# Changing a nanobody against a bacterial cupin

Target, a bacterial cupin: MKIKNFWFQEDMVPVQLDPMMSRKVLAHSEHMMSVELTMKKGGVAKLHQHVHEQMTYIVEGVFEFEVNGIKKVVKAGDALYMEPNVIHGMRCIESGKLVDIFTPRRDDLL

Starting nanobody: DVQLVESGGGLVQAGGSLGLSCAASGTIDSKYNMGWYRQAPGKQREMVATSLVGGYAAYADSAKGRFTISRDNAKNTVYLQMNSLKPEDTAVYYCNYGPPDPYAPGDDYWGQGTQVTVSS

The predicted pose of the binder on its target:
Amino acid sequence: MKIKNFWFQEDMVPVQLDPMMSRKVLAHSEHMMSVELTMKKGGVAKLHQHVHEQMTYIVEGVFEFEVNGIKKVVKAGDALYMEPNVIHGMRCIESGKLVDIFTPRRDDLL
Amino acid sequence: DVQLVESGGGLVQAGGSLGLSCAASGTIDSKYNMGWYRQAPGKQREMVATSLVGGYAAYADSAKGRFTISRDNAKNTVYLQMNSLKPEDTAVYYCNYGPPDPYAPGDDYWGQGTQVTVSS
């Protein structure tokens, strides 16, 4: 099977999760995945947990993340790390975008 | 499809206790989170407590130390024990049943609500 190095946005398919939030799987291998989340002001990703390690990079906008009970406001250029099974969530203060990176790959999103 | 029925609401004096329950029926997924939200007149609905998959509980600051959430998976029922009640706890309390992960497809379900009134 051929390794895919180049992933172009015209080939990516956005999924509307609710009226305020959509996601788009970006690139992945069998071991890791990147996902773009687009949110409108007032959107909420409720508290949850998963086995996947997660790094998040804020592309634009302002968000309040809660990680392990601690709330912090983050903006463009900020990053987050969520260890396996940590309880986390966030709300969108100013409309924007972020990129989540997961390992292992989020097969449930494919 | 999931149906949620809350019970246990009522009128109680400040300092008292009240227990809420919410039974879920229909197509039940034990991986879903169950929790309690409340809405006072003129205010937005707010999270009170959530029972997460894996046995963890999350609480609003206003509820910590006074409220305890518990879940009986065999009965598909979530409970909220409310102690040391204050007049500001007066609200309609709603049961919520929702996906464990916001990135996966799935619907949130809400109960009809049960009124809790705390008199001074």
């Amino acid at each position: 099977m051929k390794i895919k190095n180049f992933w172009f946005q015209e080939d990516m398919v956005p999924v509307q999760l609710d009226p305020m939030m959509s996601r788009k799987v970006l690139a992945h291998s069998e071991h890791m995945m990147s996902v773009e989340l687009t949110m409108k002001k007032g959107g909420v990703a409720k508290l949850h947990q998963h086995v996947h390690e997660q790094m998040t990079y804020i592309v634009e906008g302002v968000f309040e993340f809660e990680v392990n009970g601690i709330k912090k406001v983050v903006k463009a250029g900020d990053a987050l790390y969520m260890e396996p099974n940590v309880i986390h969530g966030m709300r969108c203060i100013e409309s924007g975008k972020l990129v989540d990176i997961f390992t292992p790959r989020r097969d449930d999103l494919l | 499809d999931v149906q949620l029925v809350e019970s246990g609401g009522g009128l109680v004096q400040a300092g008292g206790s009240l227990g809420l329950s919410c039974a879920a029926s229909g197509t039940i997924d034990s991986k879903y989170n169950m929790g309690w939200y409340r809405q006072a007149p003129g205010k937005q609905r707010e999270m009170v407590a959530t029972s997460l998959v894996g046995g963890y509980a999350a609480y609003a600051d206003s509820a910590k130390g006074r409220f305890t959430i518990s879940r009986d998976n065999a009965k598909n029922t979530v409970y909220l024990q409310m102690n040391s009640l204050k007049p500001e706890d007066t609200a309609v309390y709603y049961c919520n049943y929702g996906p464990p992960d916001p990135y996966a497809p799935g619907d949130d379900y809400w109960g009809q609500g049960t009124q809790v009134t705390v008199s001074s």

The target site included hydrophobic strand residues (L17, L37, F102), loop residues (K46 to H50, I87) and a helical segment (D108, L109). Numbering is sequential along each chain, without an antibody numbering scheme. All structures and binding changes described here were predicted, not measured. Each mutant was made from, and compared with, the best design so far, called the baseline.

## Y103D

Binder Y103, in CDR3, had no assignable contacts because the starting nanobody could not be docked reliably. The Y103D variant was a weaker predicted binder than the baseline. Its placement also remained uncertain, leaving no structural explanation.

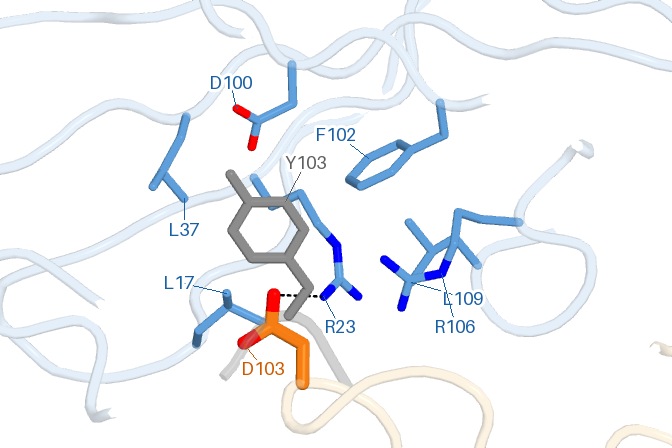
Y103D near target R23, L37 and F102, with the old side chain gray, the new one orange and target residues blue. Here and below, any dashes link polar atoms that lie close in one sampled model; the discussion ignores those that don't recur across predictions.

## A58L/P102N

Binder A58 (CDR2) and P102 (CDR3) likewise had no established partners. Scoring A58L/P102N suggested poorer binding. With the complex still ill-defined, neither change could be blamed.

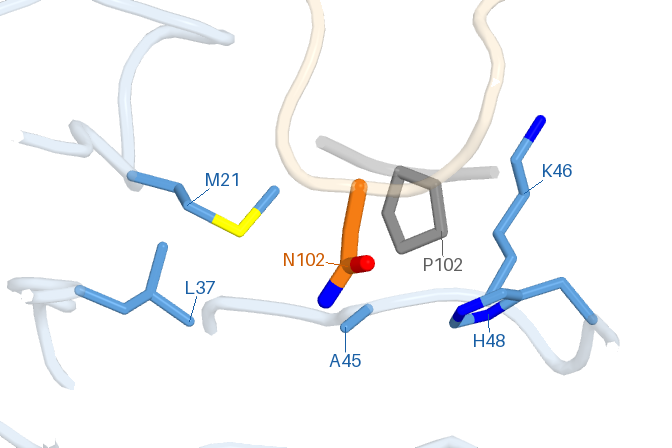
P102N with target L37, A45 and H48.

## Y56K

The contacts of binder Y56, in CDR2, were also unknown. Predicted binding of Y56K was far stronger, and it became the baseline. A defined complex emerged: K56 lay against target Q49, N85 and I87, hydrogen-bonding to the backbone of N85 and, through its own backbone, to Q49. Flexible lysine probably fitted this polar edge more easily than a bulky ring.

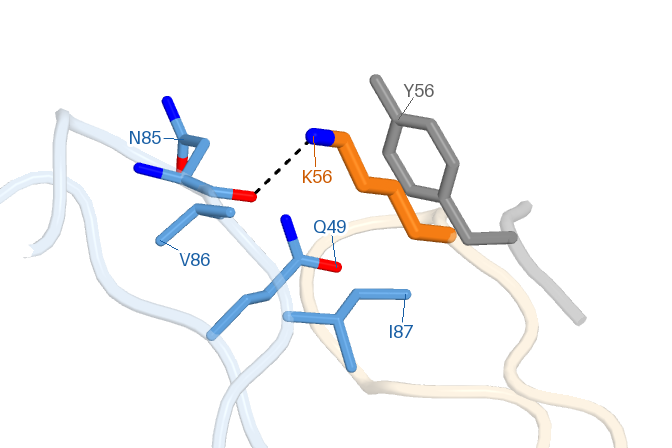
Y56K with target Q49, N85 and I87.

## G54N/A57S/Y103R

In CDR2, binder G54 grazed target Q49 and A57 grazed I87. Binder Y103 nestled among target R23, V35, L37, D100, F102 and L109, hydrogen-bonding to D100 and, by its backbone, to R23.

The mutant was predicted to stick far worse than the baseline. N54 hydrogen-bonded to target Q49, but the backbones of binder G55 and K56 no longer did. R103 formed a salt bridge with target D100 while losing V35 and L37 and approaching the like-charged R106. Either disturbance could have outweighed the gains.

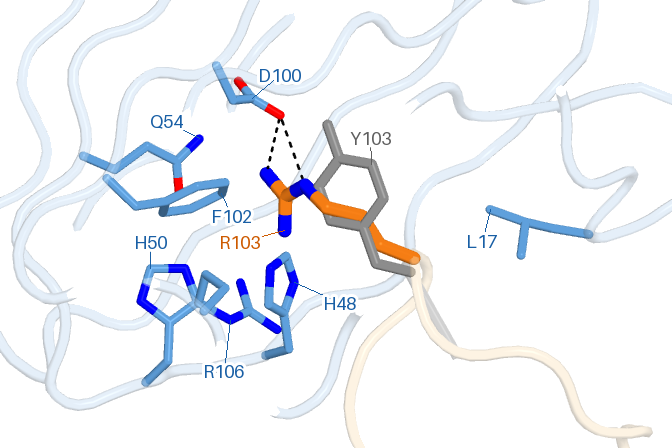
Y103R with target H48, D100, F102 and R106.

## Y103F/G106R

Binder Y103 offered target D100 its hydroxyl, while binder G106, in CDR3, had no lasting partner. This variant was a much weaker predicted binder. F103 lost target D100 and V35, R106 of the binder found no partner, and the CDR2 backbone bonds to target Q49 disappeared. Replacing glycine may have strained the loop, but the changes were not separated.

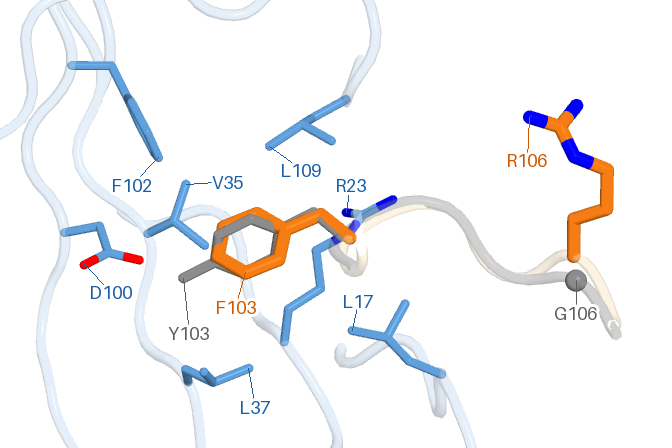
Y103F/G106R with target V35, L37, D100 and F102.

## Y103L

Here binder Y103, with its ring among hydrophobic residues and its bond to target D100, was changed alone. Scoring suggested essentially unchanged binding, and the baseline stayed. L103 kept the backbone bond to target R23 and rested against L37, F102 and L109. Neither the ring nor the D100 bond therefore seemed essential.

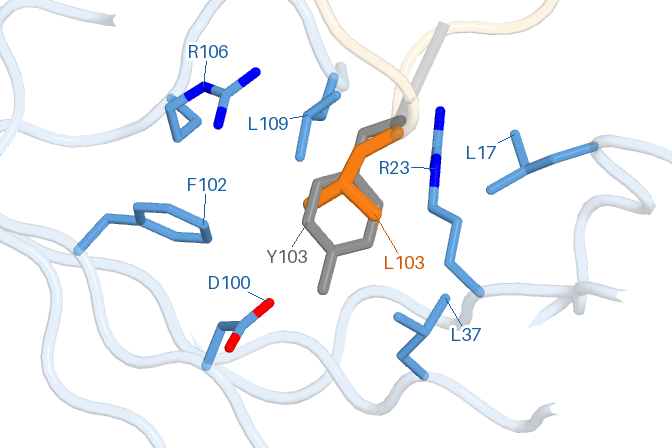
Y103L with target R23, L37, F102 and L109.

## K56N/A104L

Binder K56 spanned target Q49, N85 and I87, while A104, in CDR3, only brushed target L17. Predicted binding was on par with the baseline, which was retained. N56 hydrogen-bonded to target Q49 but lost N85 and I87, whereas L104 reached target D108. A loss and a gain may have cancelled.

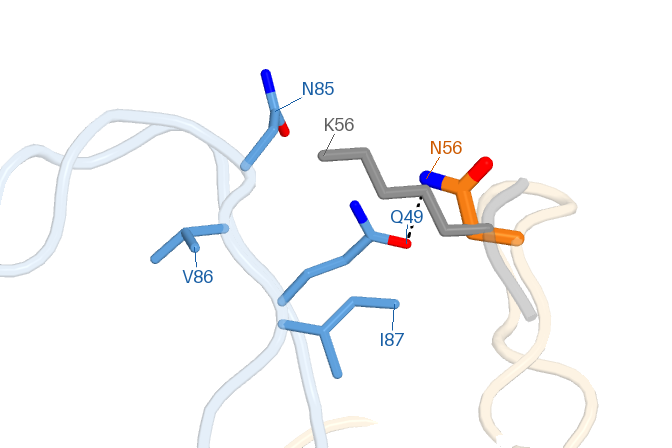
K56N with target Q49, N85 and I87.

## K56N

Binder K56, with the same three partners, was next replaced alone. The mutant was expected to stick worse than the baseline. N56 again touched only target Q49, and binder G55 lost its backbone bond there. The narrower contact probably cost binding, and the comparison implied that A104L had compensated in the preceding mutant.

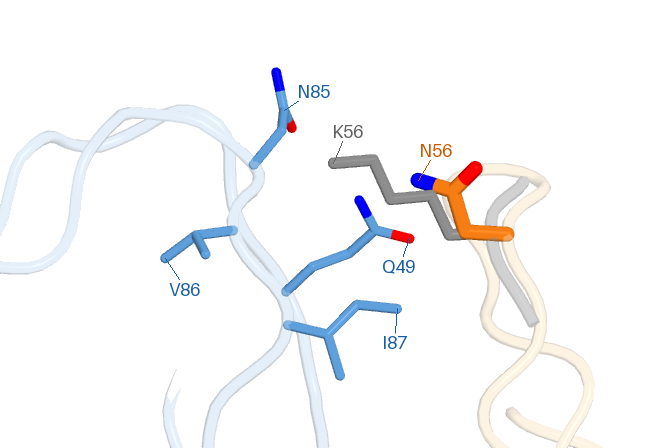
K56N with target Q49, N85 and I87.

## G54Y/A58F

Binder G54 lightly touched target Q49, and A58 sat against target I87. The variant was a far weaker predicted binder and could no longer be placed reliably. Two aromatic rings may have overcrowded this part of CDR2, although either alone might have been responsible.

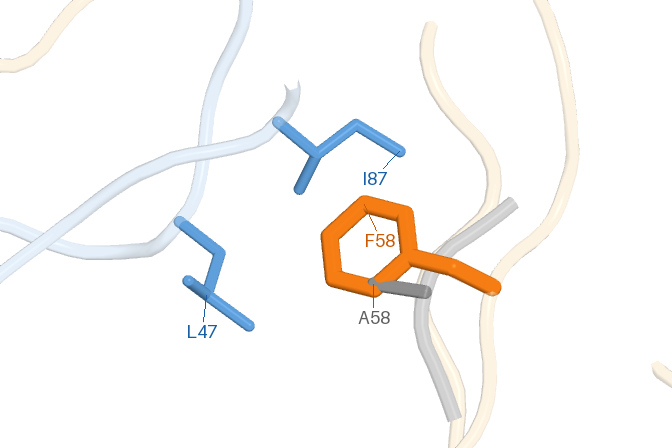
A58F with target L47 and I87.

## L52I/G55S/K56R

In CDR2, binder L52 lay against target H48, Q49 and I87, while G55 and K56 made backbone bonds to Q49. Scoring suggested much poorer binding. I52 shifted to target L47 and I87, S55 touched Q49 without bonding, and R56 left Q49 and N85 to hydrogen-bond with N68. These chemically modest changes together seemed to unseat the loop.

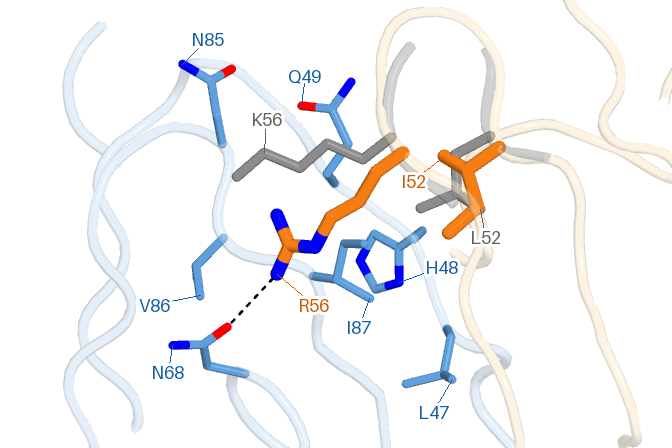
L52I/K56R with target L47, Q49, N68 and I87.

## Y103L/A104L

Binder Y103 occupied the patch around target L37 and F102, and A104 skimmed target L17. Predicted binding was stronger, and both changes entered the baseline. L103 kept its backbone bond to target R23 and touched R23, L37, F102 and L109, while L104 rested on target D108. Since Y103L alone had been neutral, the gain probably came from the added surface of L104.

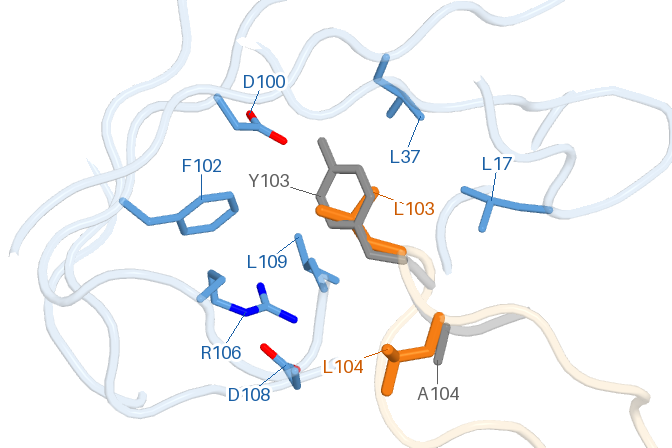
Y103L/A104L with target L37, F102, D108 and L109.

## L52P

Binder L52 was seated against target H48, Q49 and I87. The binder bearing L52P was predicted to stick far worse. P52 made no persistent contact, binder G55 lost its bond to target Q49, and K56 lost its bond to target N85. Proline, short and lacking a backbone NH, probably both removed packing and distorted CDR2.

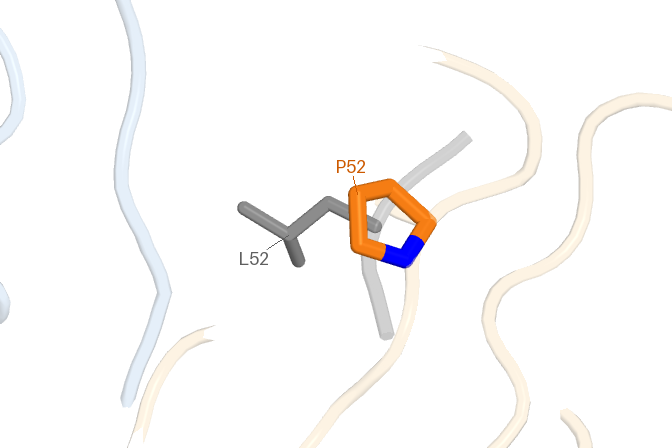
L52P, with the old binder superimposed on the new pose.

## P100N/P102Y/L104M

In CDR3, binder P100 grazed target H48, P102 met A45 and H48, and L104 met target D108. The variant was a much weaker predicted binder. Y102 reached target L37, which binder L103 lost, M104 moved to target L109, and binder D101 approached the like-charged target D108. Removing two prolines may have let the loop rearrange, although no change was isolated.

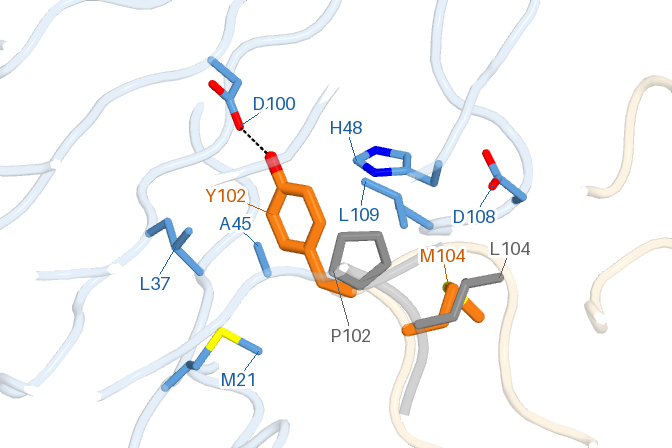
P102Y/L104M with target L37, H48, D108 and L109.

## L52R/G55S

Binder L52 touched target H48, Q49 and I87, and G55 bonded to Q49 through its backbone. Scoring suggested far poorer binding. R52 hydrogen-bonded to the backbone of target Q49 but gave up leucine's packing, S55 made no stable contact, and binder K56 lost its bonds to Q49 and N85. New CDR3 contacts with target V15 and K46 apparently could not offset the disrupted CDR2.

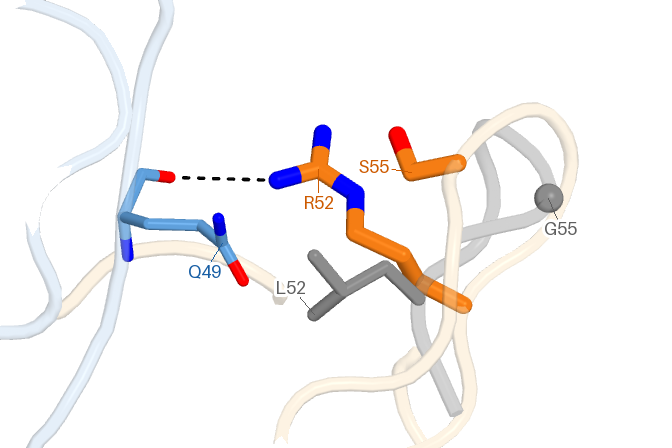
L52R/G55S near target Q49, with the old binder superimposed on the new pose.

## N96E

Binder N96, at the base of CDR3, made glancing contact with target K46. Predicted binding of N96E matched the baseline, and the change was not kept. E96 formed a salt bridge with K46, whose benefit may have been offset by stripping water from both charges.

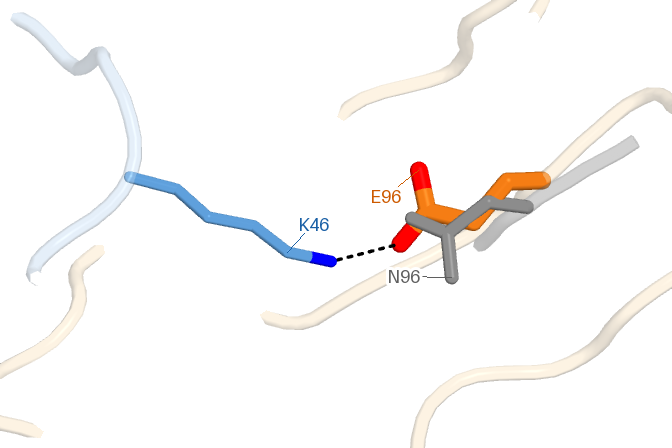
N96E with target K46.

## D29F

Binder D29, in CDR1, had no regular target contact. The mutant was expected to stick about as well as the baseline and was not adopted. F29 also remained off the interface, consistent with the neutral result.

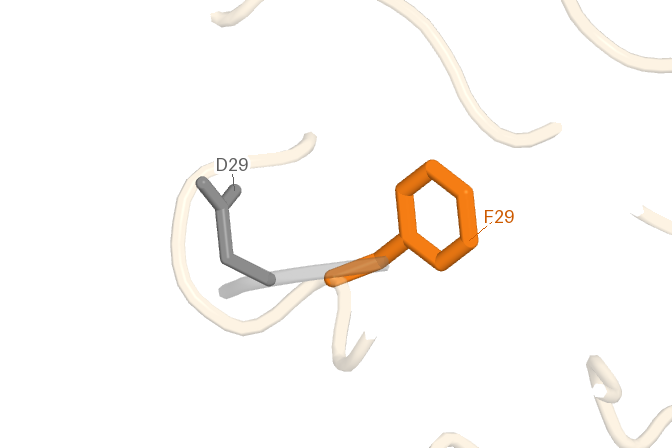
D29F, with no target residue close enough to be drawn.

## D29F/G54Q/K56S

Binder D29 lay off the interface, G54 brushed target Q49, and K56 touched target Q49, N85 and I87. This variant was a stronger predicted binder and became the baseline. Q54 lay against target Q49 and hydrogen-bonded to its backbone. S56 also bonded to Q49 and, unlike N56, kept contact with I87, although binder G55 lost its bond. F29 still touched nothing and had been neutral alone, so the two CDR2 changes were the likely source, their shares unresolved.

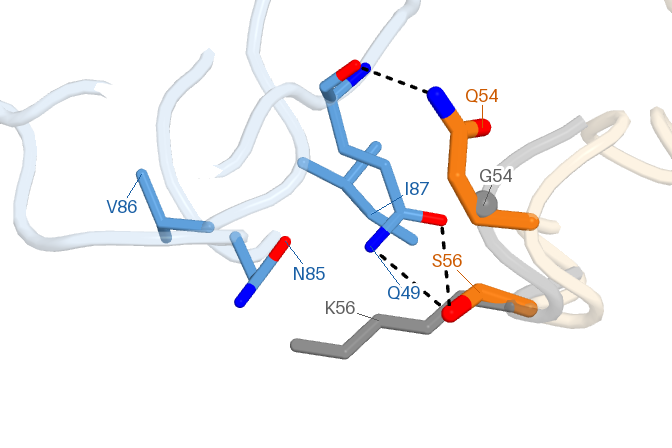
G54Q/K56S with target Q49, N85 and I87.

## D29F/G54Q/Y56S/Y103L/A104L

The last baseline was the best design overall, with a confidently modelled interface and far stronger predicted binding than the starting nanobody.

Final sequence: DVQLVESGGGLVQAGGSLGLSCAASGTIFSKYNMGWYRQAPGKQREMVATSLVQGSAAYADSAKGRFTISRDNAKNTVYLQMNSLKPEDTAVYYCNYGPPDPLLPGDDYWGQGTQVTVSS

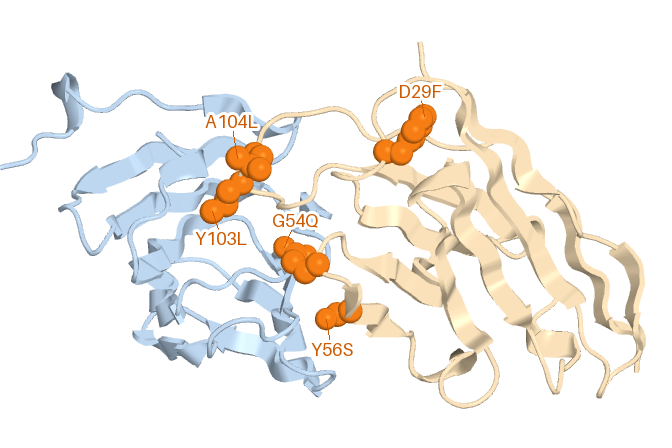
The final complex, with the target pale blue, the binder pale orange and side chains differing from the start as orange spheres.

In CDR2, the predictions favored a hold on target Q49 and I87: leucine at binder position 52, alanine at 58, and glutamine at 54 paired with serine at 56. Lysine also served at 56, where tyrosine and asparagine did less well.

In CDR3, they favored leucine or tyrosine at 103, against target L37, F102 and L109 with a backbone bond to R23, and leucine at 104, against target D108. Binder P102 met target A45 and H48, and P105 met L17. Polar support came from binder N96 and D108 pairing with target K46, and binder D101 with target R106.

The predictions disfavored proline at binder 52 and aspartate at 103. Mutants that replaced G55, G106 or the prolines at 100 and 102, or put aromatic rings at 54 and 58, also fared badly, though always with several changes together. Added salt bridges brought no evident predicted gain, and new hydrogen bonds did not make up for lost packing.